The target is a C2H2-type domain-containing protein from an Acidobacteriota bacterium.

Target sequence: MPNYRCPMCRKICAEHLDLARHYLGQTDKKHKEWLKTQGLSYAALIKAQVTEFGNKGYEALAEVLKKEATVIDEI

Starting nanobody sequence, numbered sequentially along the chain: DVQLQASGGGSVQAGGSLRLSCVASQNISRFNLVGWYRQVPGSQRERVALIMADYIYYAGSVEGRFTISRDNAKNSIYLQMNNLKPEDSAVYYCRADGDREYWGQGTQVTVSS

Folding the sequences together gives this model.
Amino acid sequence: MPNYRCPMCRKICAEHLDLARHYLGQTDKKHKEWLKTQGLSYAALIKAQVTEFGNKGYEALAEVLKKEATVIDEI
Amino acid sequence: DVQLQASGGGSVQAGGSLRLSCVASQNISRFNLVGWYRQVPGSQRERVALIMADYIYYAGSVEGRFTISRDNAKNSIYLQMNNLKPEDSAVYYCRADGDREYWGQGTQVTVSS
């Protein structure tokens, strides 16, 4: 099964939701600035994740990562 | 693998206070989201208080009475519960998100009128 690499670092996850969880745990400038290039806001995603039912912050970012994360087919 | 151990529950009269603790088996500085949920039998687990990055969330029913905190040096998450009400009675579960979602085993809080 494929894995997915974070656009901004070497982190690899088996699912986009877990990659989103990793991504929002990164507070450095590079990770935050990349979100802006995707029309997203770090602060807004964090707020959605903590204030809305379920995993709305992670889910919103995961949809973008489905298009942007590098797919890794490891053997 | 991360283990979360919740404690600090018990029985208390309305108006009283309790402090819940949740100790992680690993360094919690790597967890971006930590928090407390509660559950009454027959209902879904509900959010009580969460910390994610610089945001702190409280459910409306506990705002002003409960305070969440974390101490990364002690690998601990706390919930200070003041002015407790019978409707606060529930099993309280701690949560931490790292590489995945981790949950504590729960600690019972019972508030008598």

Every structure and every effect on binding described here comes from computation, and none has been measured.

## Variant 1: Y57A

Does Y57A, in the binder's CDR2, give the target a stronger partner than the starting design?

Result: No, it is predicted to give an equivalent one. Y57 rests against target V50 and T51, while alanine reaches only V50. Binder R47 also loses its hydrogen bond to the target's E52 backbone. The ring appears dispensable, but with nothing gained, the starting design remains the current lead.

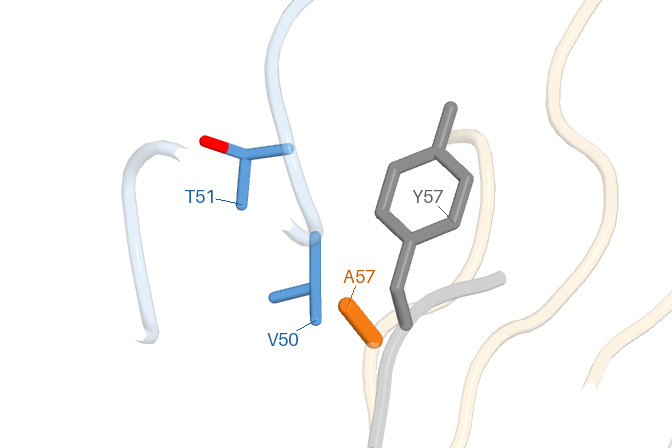
Y57A beside target V50 and T51, with the old side chain gray, the new one orange and target residues blue. The close-ups each come from a single predicted structure, whose polar contacts are dashed; a bond that most other predictions lack is treated as absent in the text.

## Variant 2: F31L+D99W

Would I regret ordering F31L+D99W, in CDR1 and CDR3?

Result: No, predicted binding improves. Neither residue at position 31 holds a steady contact. D99 only grazes target D18 and R21, whereas tryptophan lies against target K11, C13, D18 and H22. Replacing an acid near D18 with a broad ring plausibly explains the gain, though neither substitution is tested alone. Both enter the current lead.

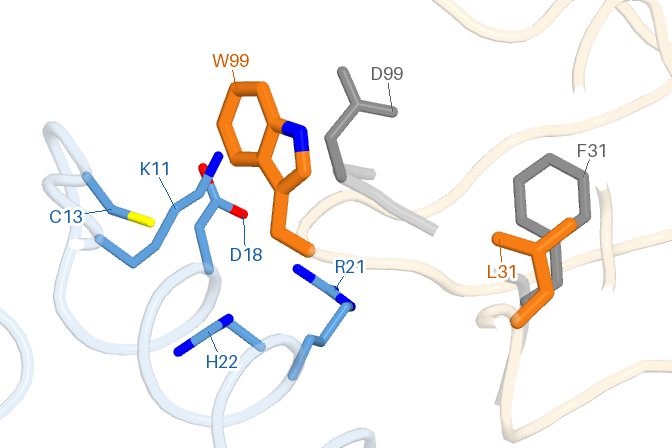
F31L+D99W, shown with target K11, C13, D18, R21 and H22.

## Variant 3: Y55R

How does Y55R, in CDR2, affect recognition of the target?

Result: Modelled recognition suffers. Y55 sits against target K47, V50 and T51, and with arginine the binder cannot be placed reliably. Losing the ring and bringing a positive charge near target K47 may both contribute. The current lead keeps tyrosine.

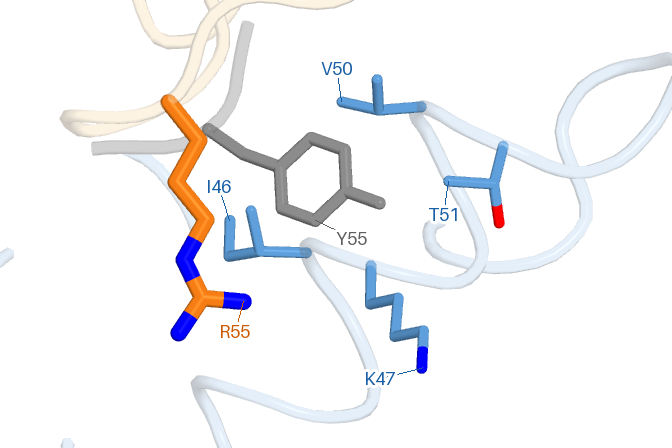
The Y55R variant laid onto the earlier design's pose, with target I46, K47, V50 and T51.

## Variant 4: Y57F

Does Y57F make a better, worse or equivalent binder?

Result: An equivalent one, by prediction. Both rings touch target V50, so the hydroxyl seems to add little, in keeping with the tolerance for alanine here. The substitution is not carried forward.

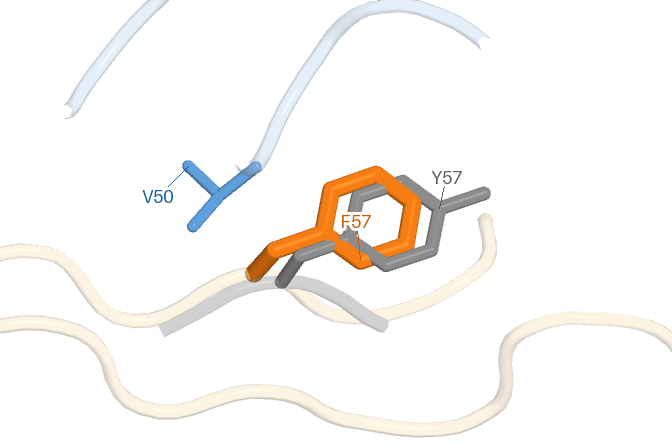
Y57F beside target V50.

## Variant 5: R95Y

What is the call on R95Y, in CDR3: keep, cut or indifferent?

Result: Cut, as computed binding worsens. R95 lies near target R21, another positive charge, so replacing it might seem helpful. Yet the tyrosine variant has no dependable pose, and the contacts do not explain the loss.

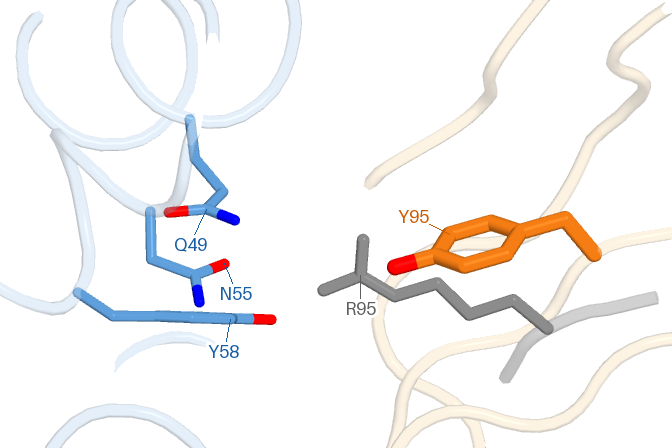
R95Y with target Q49, N55 and Y58.

## Variant 6: G98L

Does G98L, in CDR3, give the target a stronger partner than the current lead?

Result: Yes, it is predicted to give a far stronger one. Leucine, like glycine, only brushes target R21 and H22, and the contacts change elsewhere. Binder L31 now meets target G25 and T27, and framework R47 meets target F53. Binder N32 releases target G25 and its hydrogen bond to the L24 backbone, while binder M52 leaves target Y58.

Leucine allows fewer backbone conformations than glycine, so it may steady CDR3 and shift how the binder sits. G98L joins the current lead.

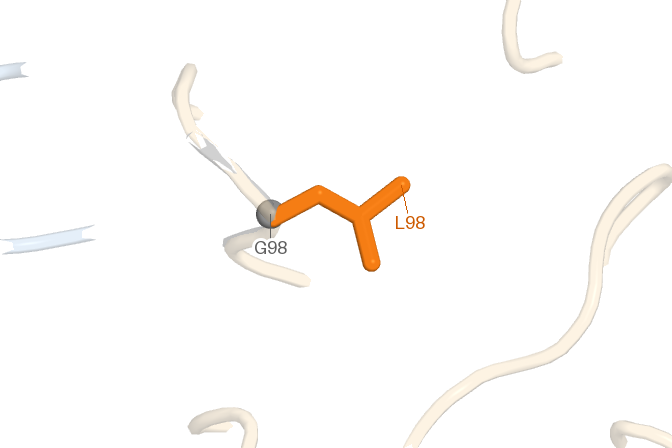
G98L, with no target residue near enough to be drawn.

## Variant 7: Y55R+D97L

As far as binding goes, would I regret ordering Y55R+D97L?

Result: Probably, since predicted binding gets far worse. In the current lead, Y55 covers target A43, I46, K47 and V50. D97, in CDR3, nestles against target R21 and Y58, forming a salt bridge with the first and a hydrogen bond with the second. A leucine side chain can form neither, and the variant finds no reliable pose. The pair is dropped, with D97L's share of the loss unknown.

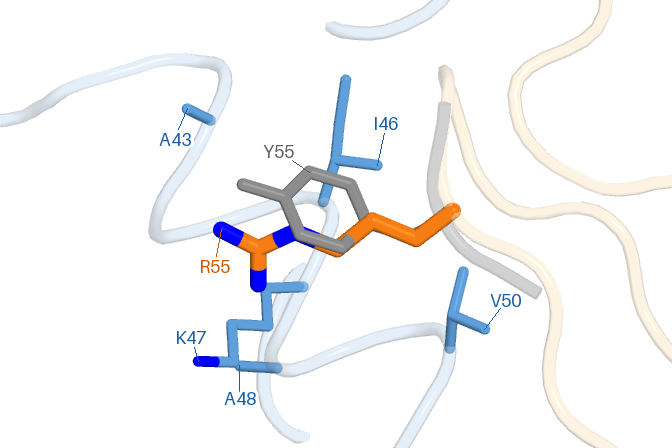
Y55R in this variant, laid onto the earlier design's pose, with target A43, I46, K47, A48 and V50.

## Variant 8: Y55R

What does Y55R alone do to recognition, now that the current lead carries L98?

Result: Recognition is expected to suffer greatly. Tyrosine's contacts along the target helix from A43 to V50 vanish, and arginine makes no lasting replacement. Binder R47 loses target E52 and F53, binder Y37 and R45 take up F53, and binder M52 trades target L24 for Y58. A flexible, charged side chain seems ill suited to this largely nonpolar helix face. Y55R does heavy damage even without D97L and is discarded.

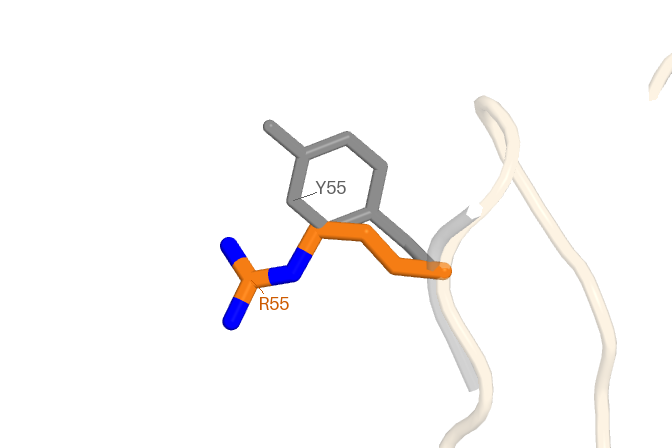
Y55R with the old binder laid onto the new pose and no target residue near enough to be drawn.

## Variant 9: M52F

How does M52F, in CDR2, rate: better binder, worse binder or equivalent?

Result: A far worse binder in the model. Methionine fits among target L24, I46, Q49 and V50. Phenylalanine touches all of these and adds Y58, so lost contacts cannot be the explanation. A rigid ring may fit poorly where a flexible chain can adapt. M52 stays.

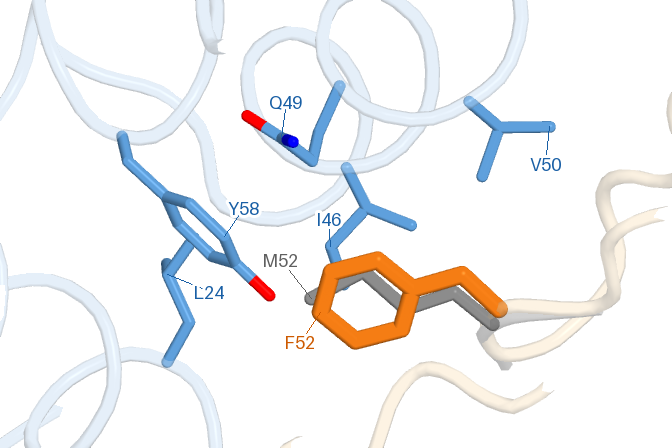
M52F among target L24, I46, Q49, V50 and Y58.

## Variant 10: L33I+R95K

Should L33I+R95K, in CDR1 and CDR3, be kept or cut, or does it not matter?

Result: Cut, because predicted binding falls sharply. L33 only skims target Q49 and Y58, and R95 only skims target N55 and Y58. Both substitutions are conservative, yet the binder can no longer be placed with confidence. Such light contacts do not account for the loss, and neither substitution can be singled out.

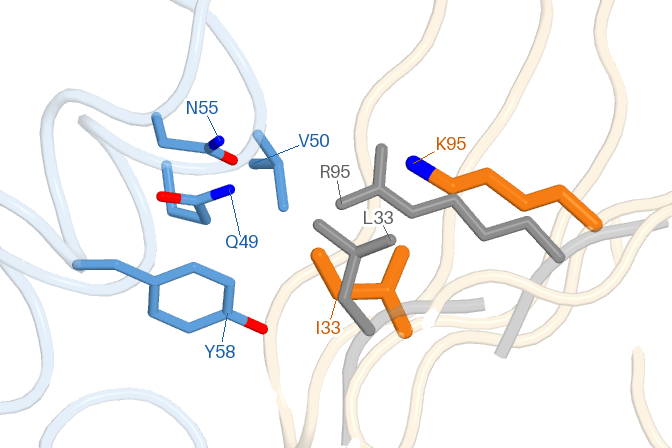
L33I+R95K with target Q49, V50, N55 and Y58.

## Variant 11: Y55L

Would the target find a stronger partner in Y55L than in the current lead?

Result: No, the prediction is a weaker one. Leucine retains target I46, K47 and V50 but misses A43. Nonpolar character alone seems insufficient, and tyrosine's longer, flatter side chain probably covers the helix better. The current lead is unchanged.

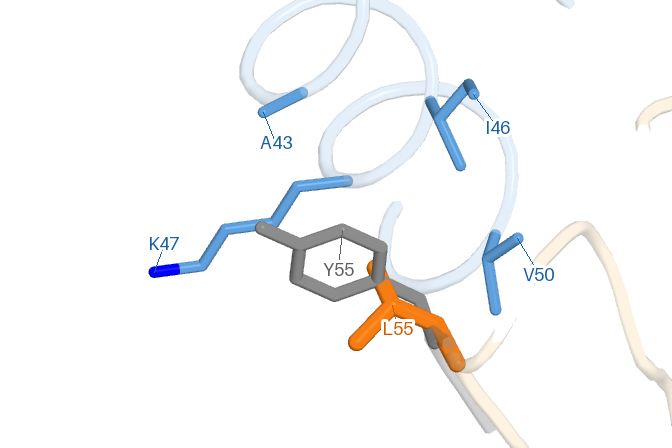
Y55L beside target A43, I46, K47 and V50.

## Variant 12: L31I

Is L31I, in CDR1, an order I would regret?

Result: Probably, as modelled binding is far worse. Leucine lies against target G25, T27 and Y42, while isoleucine holds no steady contact. Binder N32 moves in to touch target G25 and hydrogen bond with Y42 and the L24 backbone, and binder A53 loses target I46. Branching next to the backbone may keep isoleucine from lying as leucine does. L31 is retained.

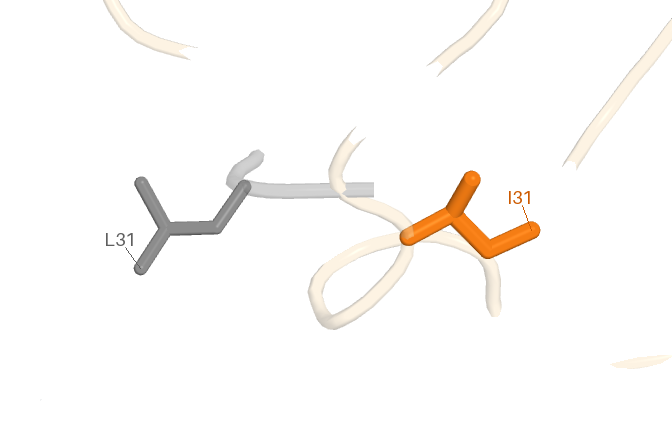
L31I with the old binder laid onto the new pose and no target residue close enough to show.

## Variant 13: L31D+M52V

How does recognition respond to L31D+M52V?

Result: Computed recognition suffers. Aspartate keeps leucine's contacts and adds a salt bridge to target K32 and a hydrogen bond to target Y42. The shorter valine holds target I46 and V50 but gives up L24 and Q49. Binder L33 picks up Q49, and binder A53 loses I46. Thinner packing at position 52 may outweigh the new polar bonds, but the two effects cannot be separated. Neither substitution is kept.

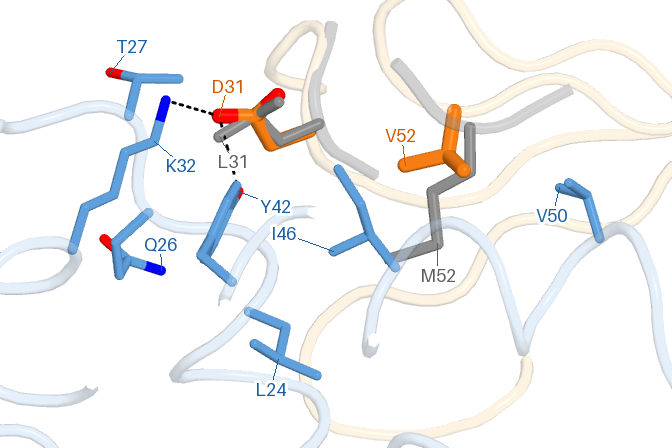
L31D+M52V with target L24, Q26, T27, K32, Y42, I46 and V50.

## Variant 14: N32R

Is the binder better, worse or equivalent with N32R, in CDR1?

Result: It is predicted to be far worse. Asparagine scarcely reaches target G25, whereas arginine presses against it and hydrogen bonds to the target's R21 backbone. However, binder L31 loses G25, and binder R95 comes close to the positive target R21. Displaced packing and charge repulsion may cost more than the new bond provides. N32 stays.

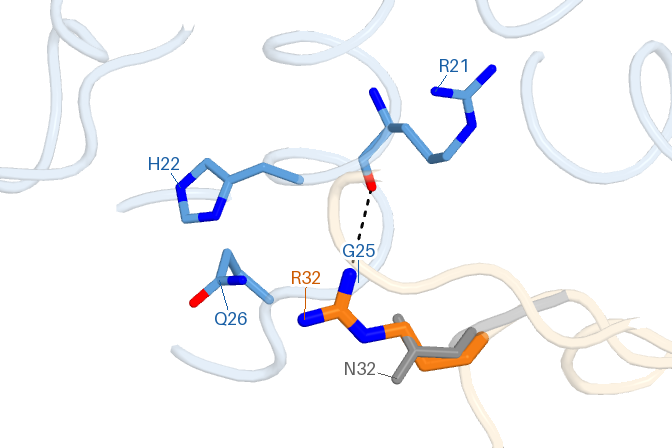
N32R with target R21, H22, G25 and Q26.

## Variant 15: R95Y

With L98 in place, is the call on R95Y keep, cut or indifferent?

Result: Cut, since binding is again expected to worsen. Arginine lightly touches target N55 and Y58, and tyrosine makes no consistent contact. Binder L98 gains a backbone hydrogen bond with target H22, and binder E101 and M52 reach target R21 and Y58, respectively. Meanwhile, binder W99 loses H22 and its backbone hydrogen bond to R21, and binder R47 leaves target F53. R95 may therefore help position CDR3.

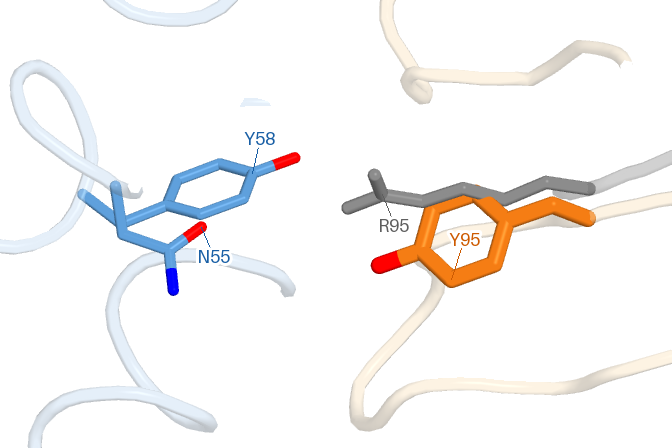
R95Y beside target N55 and Y58.

## Variant 16: S29N

Does S29N, in CDR1, offer the target a stronger partner than the current lead?

Result: Yes, a stronger partner is predicted. Serine and asparagine both hydrogen bond to the backbone of target G25, and binder R47 loses its contact with target F53. The contacts do not explain the gain, although the longer amide might form that bond with better geometry. S29N is carried forward.

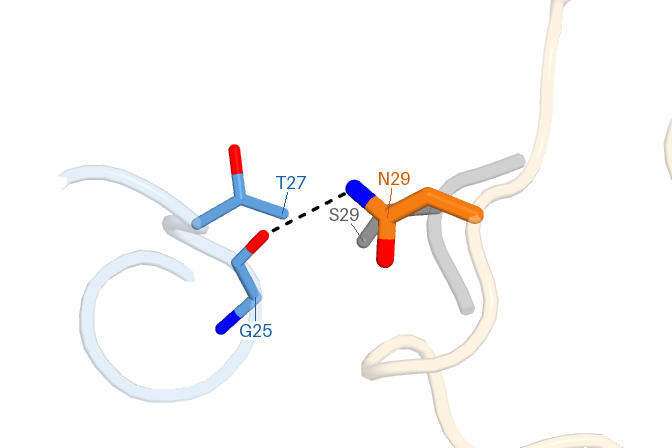
S29N beside target G25 and T27.

## What the predictions favor

The best design overall carries S29N+F31L+G98L+D99W and is predicted to bind far better than the starting nanobody.

Final sequence: DVQLQASGGGSVQAGGSLRLSCVASQNINRLNLVGWYRQVPGSQRERVALIMADYIYYAGSVEGRFTISRDNAKNSIYLQMNNLKPEDSAVYYCRADLWREYWGQGTQVTVSS

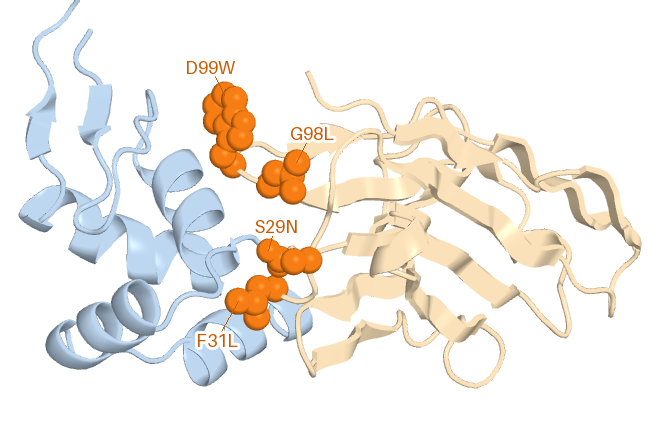
The whole final complex, with the target pale blue, the binder pale orange and side chains that differ from the start as orange spheres.

The predictions favor close nonpolar packing by CDR2 on the target helix bearing I46, K47 and V50. That means a flexible methionine at binder position 52 rather than phenylalanine, and tyrosine at 55 rather than leucine or arginine. Binder A53 adds packing and framework R47 hydrogen bonds to the target's V50 backbone, though neither is varied. Binder position 57 tolerates alanine or phenylalanine.

In CDR3, the favored arrangement has an acid at 97 facing target R21 and Y58, and a large aromatic at 99 against target K11 and H22, although each position is tested only in a paired substitution. Leucine at 98 and arginine at 95 are preferred despite little direct contact, possibly because they shape the loop.

In CDR1, the predictions favor asparagine at 29 to hydrogen bond with the target's G25 backbone, and leucine at 31 to cover target G25, T27 and Y42. They argue against isoleucine at 31 and arginine at 32, both of which disturb that packing. They also caution against assuming that an added contact helps or that a conservative substitution is harmless.